The target is a DinB-like domain-containing protein from Deinococcus, possibly just one domain of it. Its binding site combines histidine-rich helices with neighboring loops and short strands.

Target sequence: MPHLLHFTPAPARTPEVGVLLSVLHEARARTLAHLAERPPDLDRQPAVGHSAGTLLYHVAAIELDWLYAEVRQEPFPDAVQEWFPHDVRDAAGHLSVVTGEPLERHLARLAWVRARLDDTFRDMTLPEFRRARRLEAYDVTPEWVLMHLSLHETHHAGQLALLP

The starting design is an 86-residue minibinder: GEEETRETLMKLINRGQEIVDPSEEAQREVLRKIREIVQSPELDLDALFPLLAELKKYLRADQFELSRIIRMMERVLVEAAGRDPD

Predicted complex (target, then binder):
Amino acid sequence: MPHLLHFTPAPARTPEVGVLLSVLHEARARTLAHLAERPPDLDRQPAVGHSAGTLLYHVAAIELDWLYAEVRQEPFPDAVQEWFPHDVRDAAGHLSVVTGEPLERHLARLAWVRARLDDTFRDMTLPEFRRARRLEAYDVTPEWVLMHLSLHETHHAGQLALLP
Amino acid sequence: GEEETRETLMKLINRGQEIVDPSEEAQREVLRKIREIVQSPELDLDALFPLLAELKKYLRADQFELSRIIRMMERVLVEAAGRDPD
């Protein structure tokens, strides 16, 4: 009997939100499965690219930024200072190097941001999901942000998968 | 392309200069330097990243809108320079 490939939308008031959330949740599930199957040396800097710790911190930091700067348009909560002691990028524009943290801490940071993202989208109405936030450089919808974050994590998961 | 990048950066710079208080001399000077580079015939992206970092150094916790403008400028530069994405 052939196995059915399907997905179940994530819980959300708005079905369209649930569909895109499920894509984002699947990207995270694949990242986590890779980490469990092939636990990385988090601090090891490769000859080309970024360490696993740097990549995991960056995935969390960018999810936080899009959530608060674009979707919510609110200041970061105070807890962000504890979770994110580094800027997203250094003075040359490269990903900030993150070392000295165990995998457990990286996973907790990812989960902390994800909980705020899930809470923000769970009760969002379709009109709000598709209402453009008008910013100086561009207009962006929460719908686009969910699509973008899924692609963003998948991009960096590819980099993570290439690490020895 | 480069023309669109320049146009977008100019919008962000203009807004940044509008919202920064005249007394914030350090922030105003950094924004002026960024504008000069963006308006140059050749857009030197590598010269802009250190200036954004300098602007962040002067950033106060209550300057939420300026913080957002800086983040948007950084995203535009990252994309144009082909660096790891945000």

All structures and outcomes here are computed predictions, untested by experiment. Each variant is compared with the parent sequence, the best design so far, and substitutions always refer to the binder.

What does R68S do? The arginine, in the binder's fourth helix, rests against target L135.

Result: The variant ranks better and becomes the parent sequence. Serine only grazes L135, so a long, charged side chain may cost more than it contributes beside this hydrophobic residue.

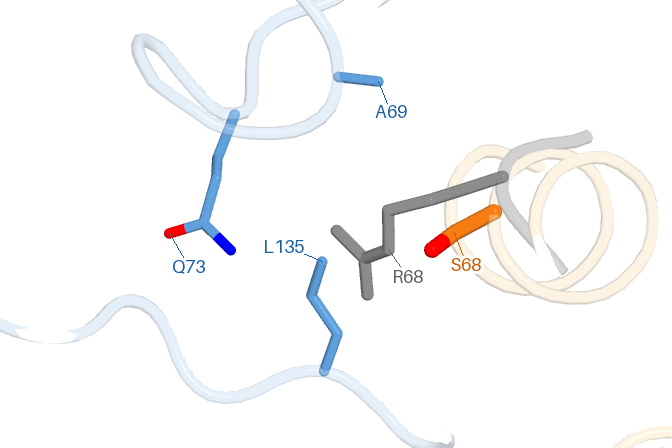
R68S near target A69, Q73 and L135, with the old side chain gray, the new one orange and target residues blue. These views use one predicted model apiece and draw its polar contacts as dashes; the text counts only contacts that most of the models share.

How does M72F/D86Q fare? M72, in helix 4, lies across target L135 through Y138. The terminal D86 touches target I62, forms backbone hydrogen bonds to W66 and H148, and makes a salt bridge with R89.

Result: The pair is predicted to impair binding severely. F72 trades target E136 for E70, while Q86 reduces the salt bridge to a hydrogen bond. Either the ring's bulk or the lost charge could be responsible.

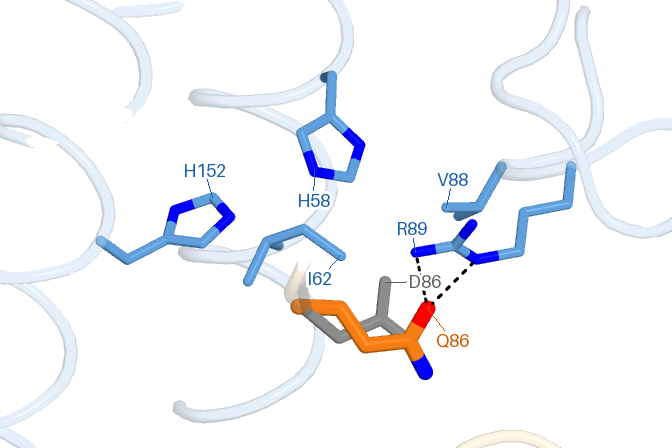
D86Q among target H58, I62, R89 and H152.

What about F49H/M72L/D86M? This changes the same two positions plus F49, which meets target A92 and G93 from helix 3.

Result: It ranks far worse. H49 keeps its neighbors, L72 loses target E136, and M86 retains only the backbone bond to H148. The missing salt bridge is again a suspect, though not isolated.

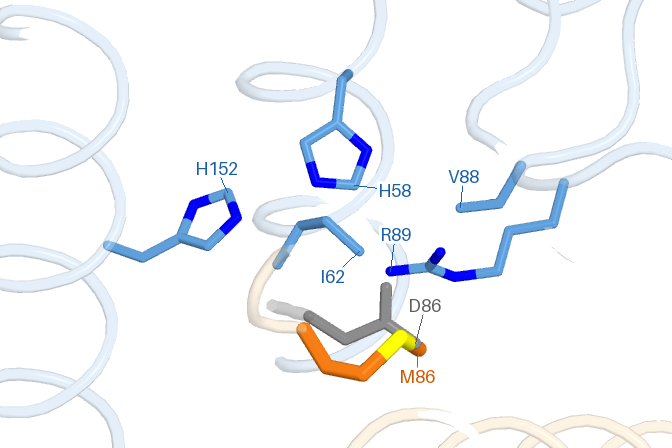
D86M among target H58, I62, R89 and H152.

Next, what comes of R71I/R83Y? R71, in helix 4, touches target A69. R83, in the tail, lies against target H94 and hydrogen-bonds to the A92 backbone.

Result: The combination is computed to be favorable and is carried forward. I71 meets target D65, and Y83 covers G93 and H94, while binder D84 shifts from target H50 toward H155. Closer packing by less flexible side chains may help, but neither substitution can claim the credit alone.

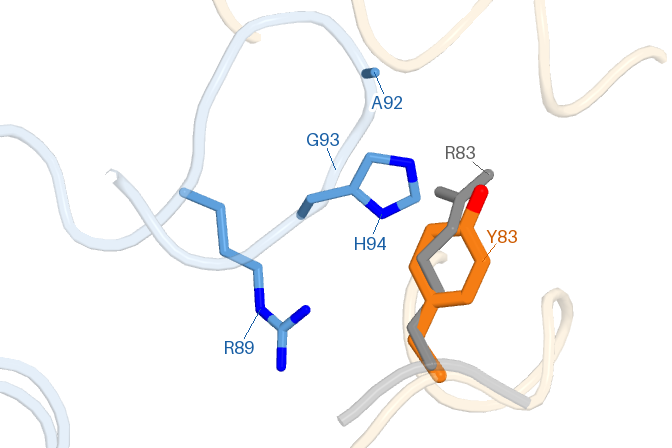
R83Y beside target R89, A92, G93 and H94.

What happens with M72Q, which puts an amide where methionine spans target L135 through Y138?

Result: The substitution is predicted to be harmless, with no gain, so the parent sequence stays. Glutamine keeps most of the packing and hydrogen-bonds to the backbone of target E136 and A137. Its similar length and flexibility probably suit this exposed edge.

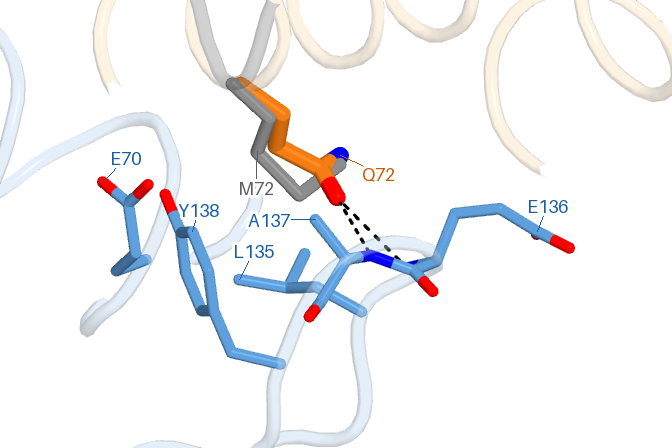
M72Q alongside target L135, E136, A137 and Y138.

What is the effect of V78A, where valine in helix 4 leans on target R89?

Result: It ranks about the same and is not kept. Alanine still reaches R89, suggesting that valine's extra bulk adds little.

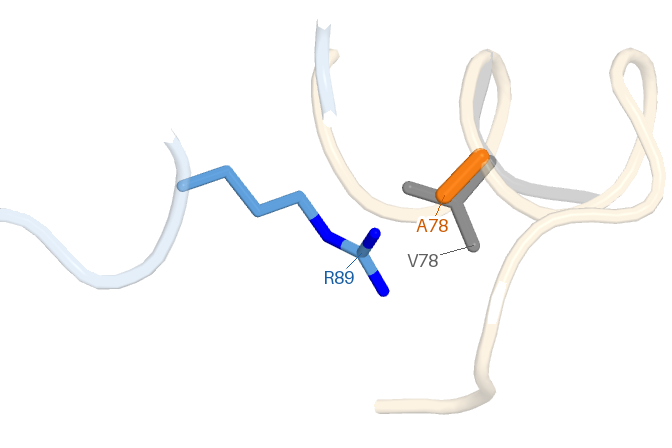
V78A next to target R89.

And A61K? This binder loop alanine has no lasting contact with the target.

Result: The substitution is predicted to be very harmful. Lysine makes no lasting contact either, so the interface contacts do not explain the loss.

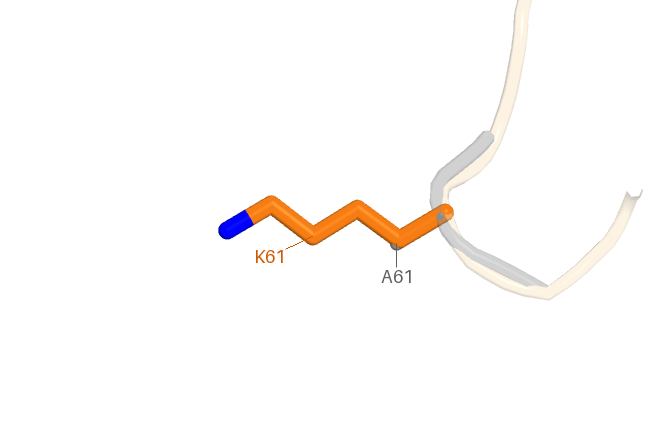
A61K with the old binder overlaid on the new pose and no target residue close enough to draw.

How about Y83F, which removes the hydroxyl from the ring lying against target G93 and H94?

Result: The change is predicted to destabilize the complex greatly, and the binder can no longer be placed reliably. Tyrosine shows no hydrogen bond to the target, so the cause is unclear. Since arginine also fits, this position may need a polar tip.

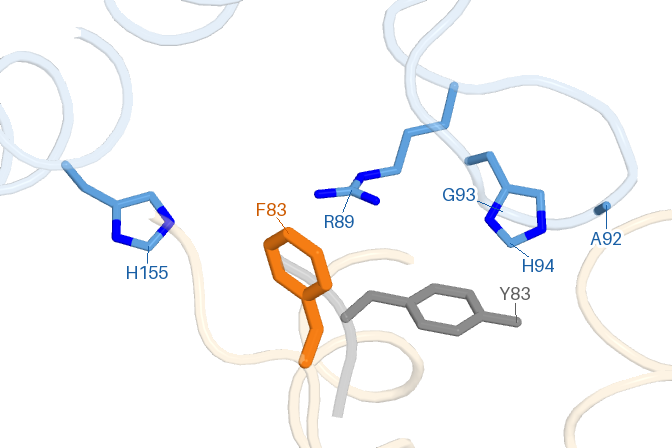
Y83F overlaid on the parent pose, near target R89, A92, G93 and H94.

What does F49L/A53L/I71L bring? In helix 3, F49 touches target A92 and G93, and A53 touches A91. I71 meets target D65.

Result: The trio ranks far worse, with no dependable binding arrangement. Leucine at 53 might crowd the target loop, or the lost ring at 49 might matter, but the effects cannot be separated.

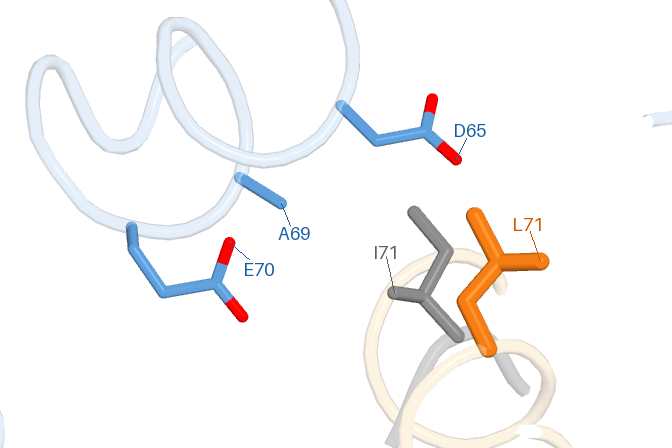
I71L overlaid on the parent pose, near target D65, A69 and E70.

Where does F64Y/P85Q land? F64, in helix 4, sits against target Q73, E74 and P75, and the backbone of binder P85 hydrogen-bonds to target H152.

Result: It ranks level with the parent sequence, which stays. Y64 retains only P75, and Q85 just brushes R89 and H152, so the lost contacts appear dispensable.

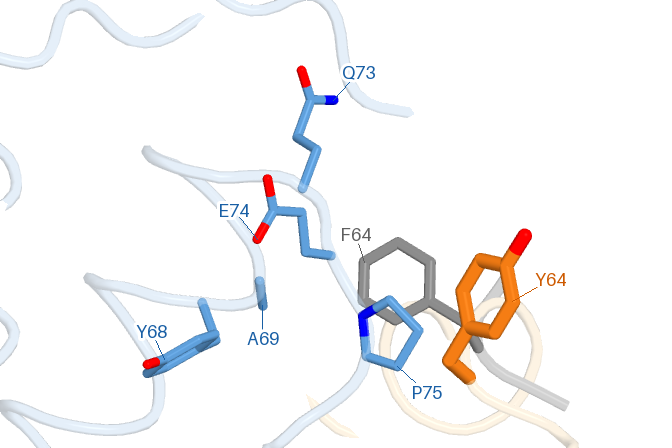
F64Y beside target Q73, E74 and P75.

What follows from F64V/M72Q/E74D? Alongside F64 on the target's P75 loop and M72 on its L135 stretch, this alters binder E74, which lies against target R89.

Result: The set is computed to be neutral and is not adopted. V64 reaches target E74 and P75, Q72 repeats its backbone bonds, and D74 hardly meets R89. Position 64 apparently does not require a ring.

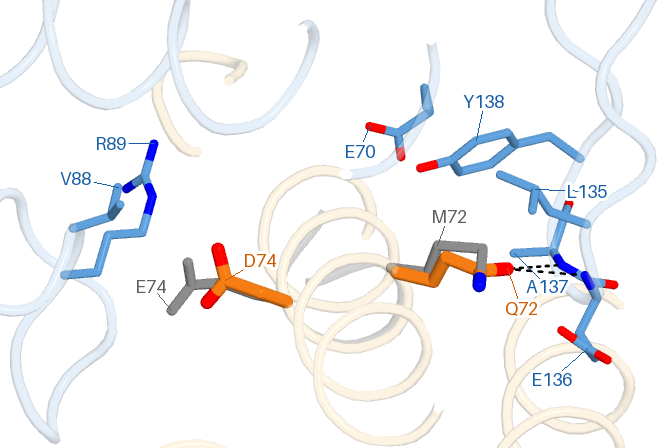
M72Q and E74D with target E70, R89 and L135 through Y138.

How does F64M/S68G/D84E compare? F64 contacts the P75 loop, and S68 skims target A69 and L135. D84 touches target H156 and hydrogen-bonds to H155, Q159 and, through the backbone, R89.

Result: The ranking hardly moves, and the parent sequence stands. M64 keeps the loop contacts, G68 loses touch, and E84 exchanges H155 and H156 for H50. The polar cluster seems to accommodate either acid.

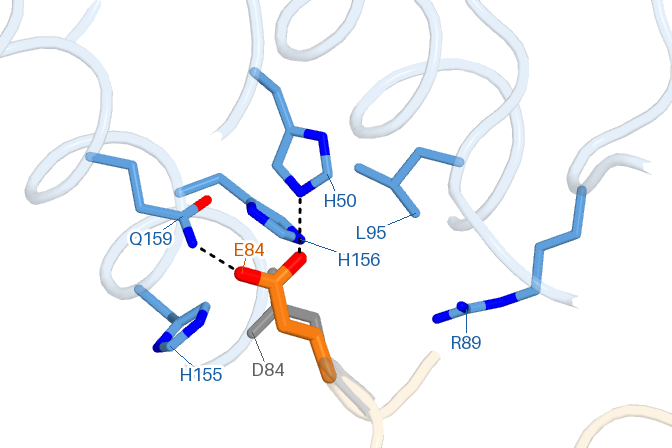
D84E among target H50, R89, H155, H156 and Q159.

What of K11R/K56E/D86N? K11, in helix 1, lightly touches target E136, and K56, in helix 3, grazes D87 and R89. D86 holds the salt bridge to R89.

Result: The variant is computed to be strongly unfavorable, and its placement is uncertain. Plausibly, N86 forfeits the salt bridge, E56 repels target D87, or both.

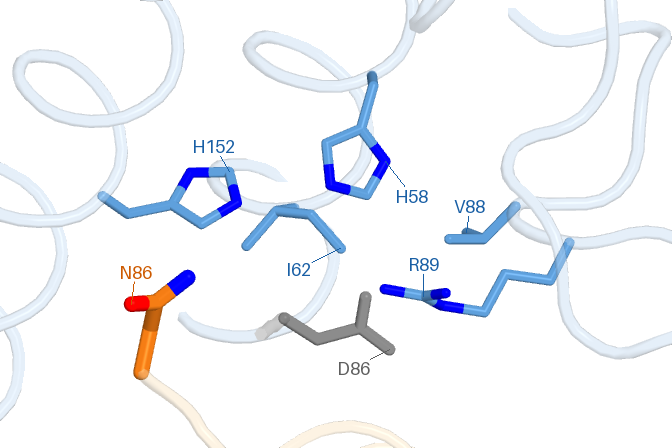
D86N overlaid on the parent pose, near target H58, I62, R89 and H152.

What does F64Y/D84E give? It replaces the ring against target Q73 through P75 and the acid bonded to H155 and Q159.

Result: Predicted binding is essentially unchanged, so neither substitution is kept. Y64 again touches only P75. E84 preserves aspartate's hydrogen bonds, which may explain why the longer acid is tolerated.

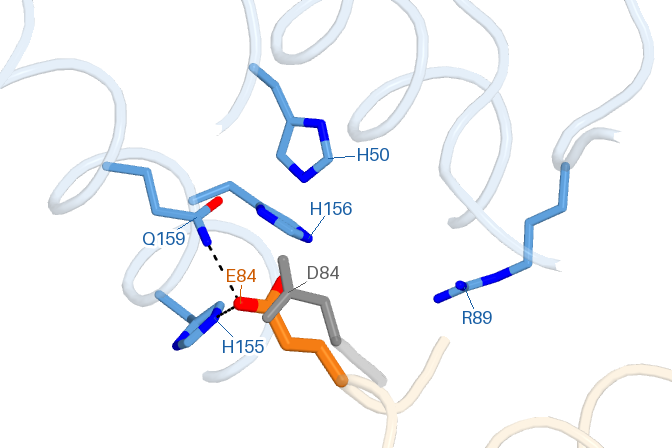
D84E near target R89, H155 and Q159.

How does I19V/S67K/D84E do? I19 in helix 1 and S67 in helix 4 make no persistent target contact, while D84 bonds to target R89, H155 and Q159.

Result: The variant is predicted to improve binding and becomes the parent sequence. V19 stays off the interface, and E84 keeps R89 and Q159. K67 and binder F64 both reach target F76, and binder K56 gains a hydrogen bond to the R89 backbone. Since earlier D84E variants were neutral, the new F76 packing is a plausible, unproven cause.

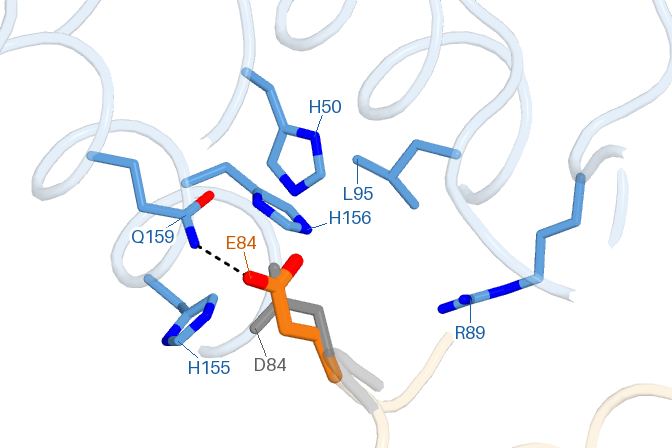
D84E with target H50, R89, H155 and Q159.

This is the best design overall. It carries I19V/S67K/R68S/R71I/R83Y/D84E, ranks far better than the start and has a confidently predicted interface.

Final sequence: GEEETRETLMKLINRGQEVVDPSEEAQREVLRKIREIVQSPELDLDALFPLLAELKKYLRADQFELKSIIIMMERVLVEAAGYEPD

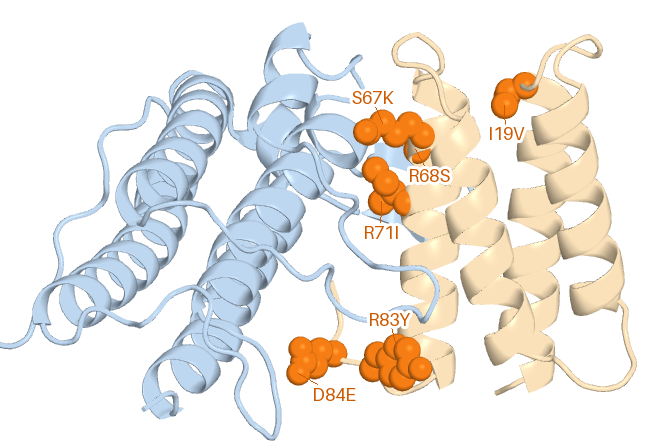
The final complex, with the target pale blue, the binder pale orange and side chains changed from the start as orange spheres.

For this target, the predictions favor a binder with an acidic tail: aspartate at 86 paired with target R89, either acid at 84 near Q159, and tyrosine at 83 against G93 and H94. Along helix 4, they favor a small residue at 68, methionine or glutamine at 72, and the combination of K67 and I71 facing target F76 and D65. Binder R75, never varied, retains its modelled salt bridge to target E70. Positions 64 and 78 are more forgiving.

The clearest substitutions to avoid are Y83F and A61K. Every variant that replaces D86 or F49 also ranks far worse, though always alongside other changes, so the predictions favor leaving both in place.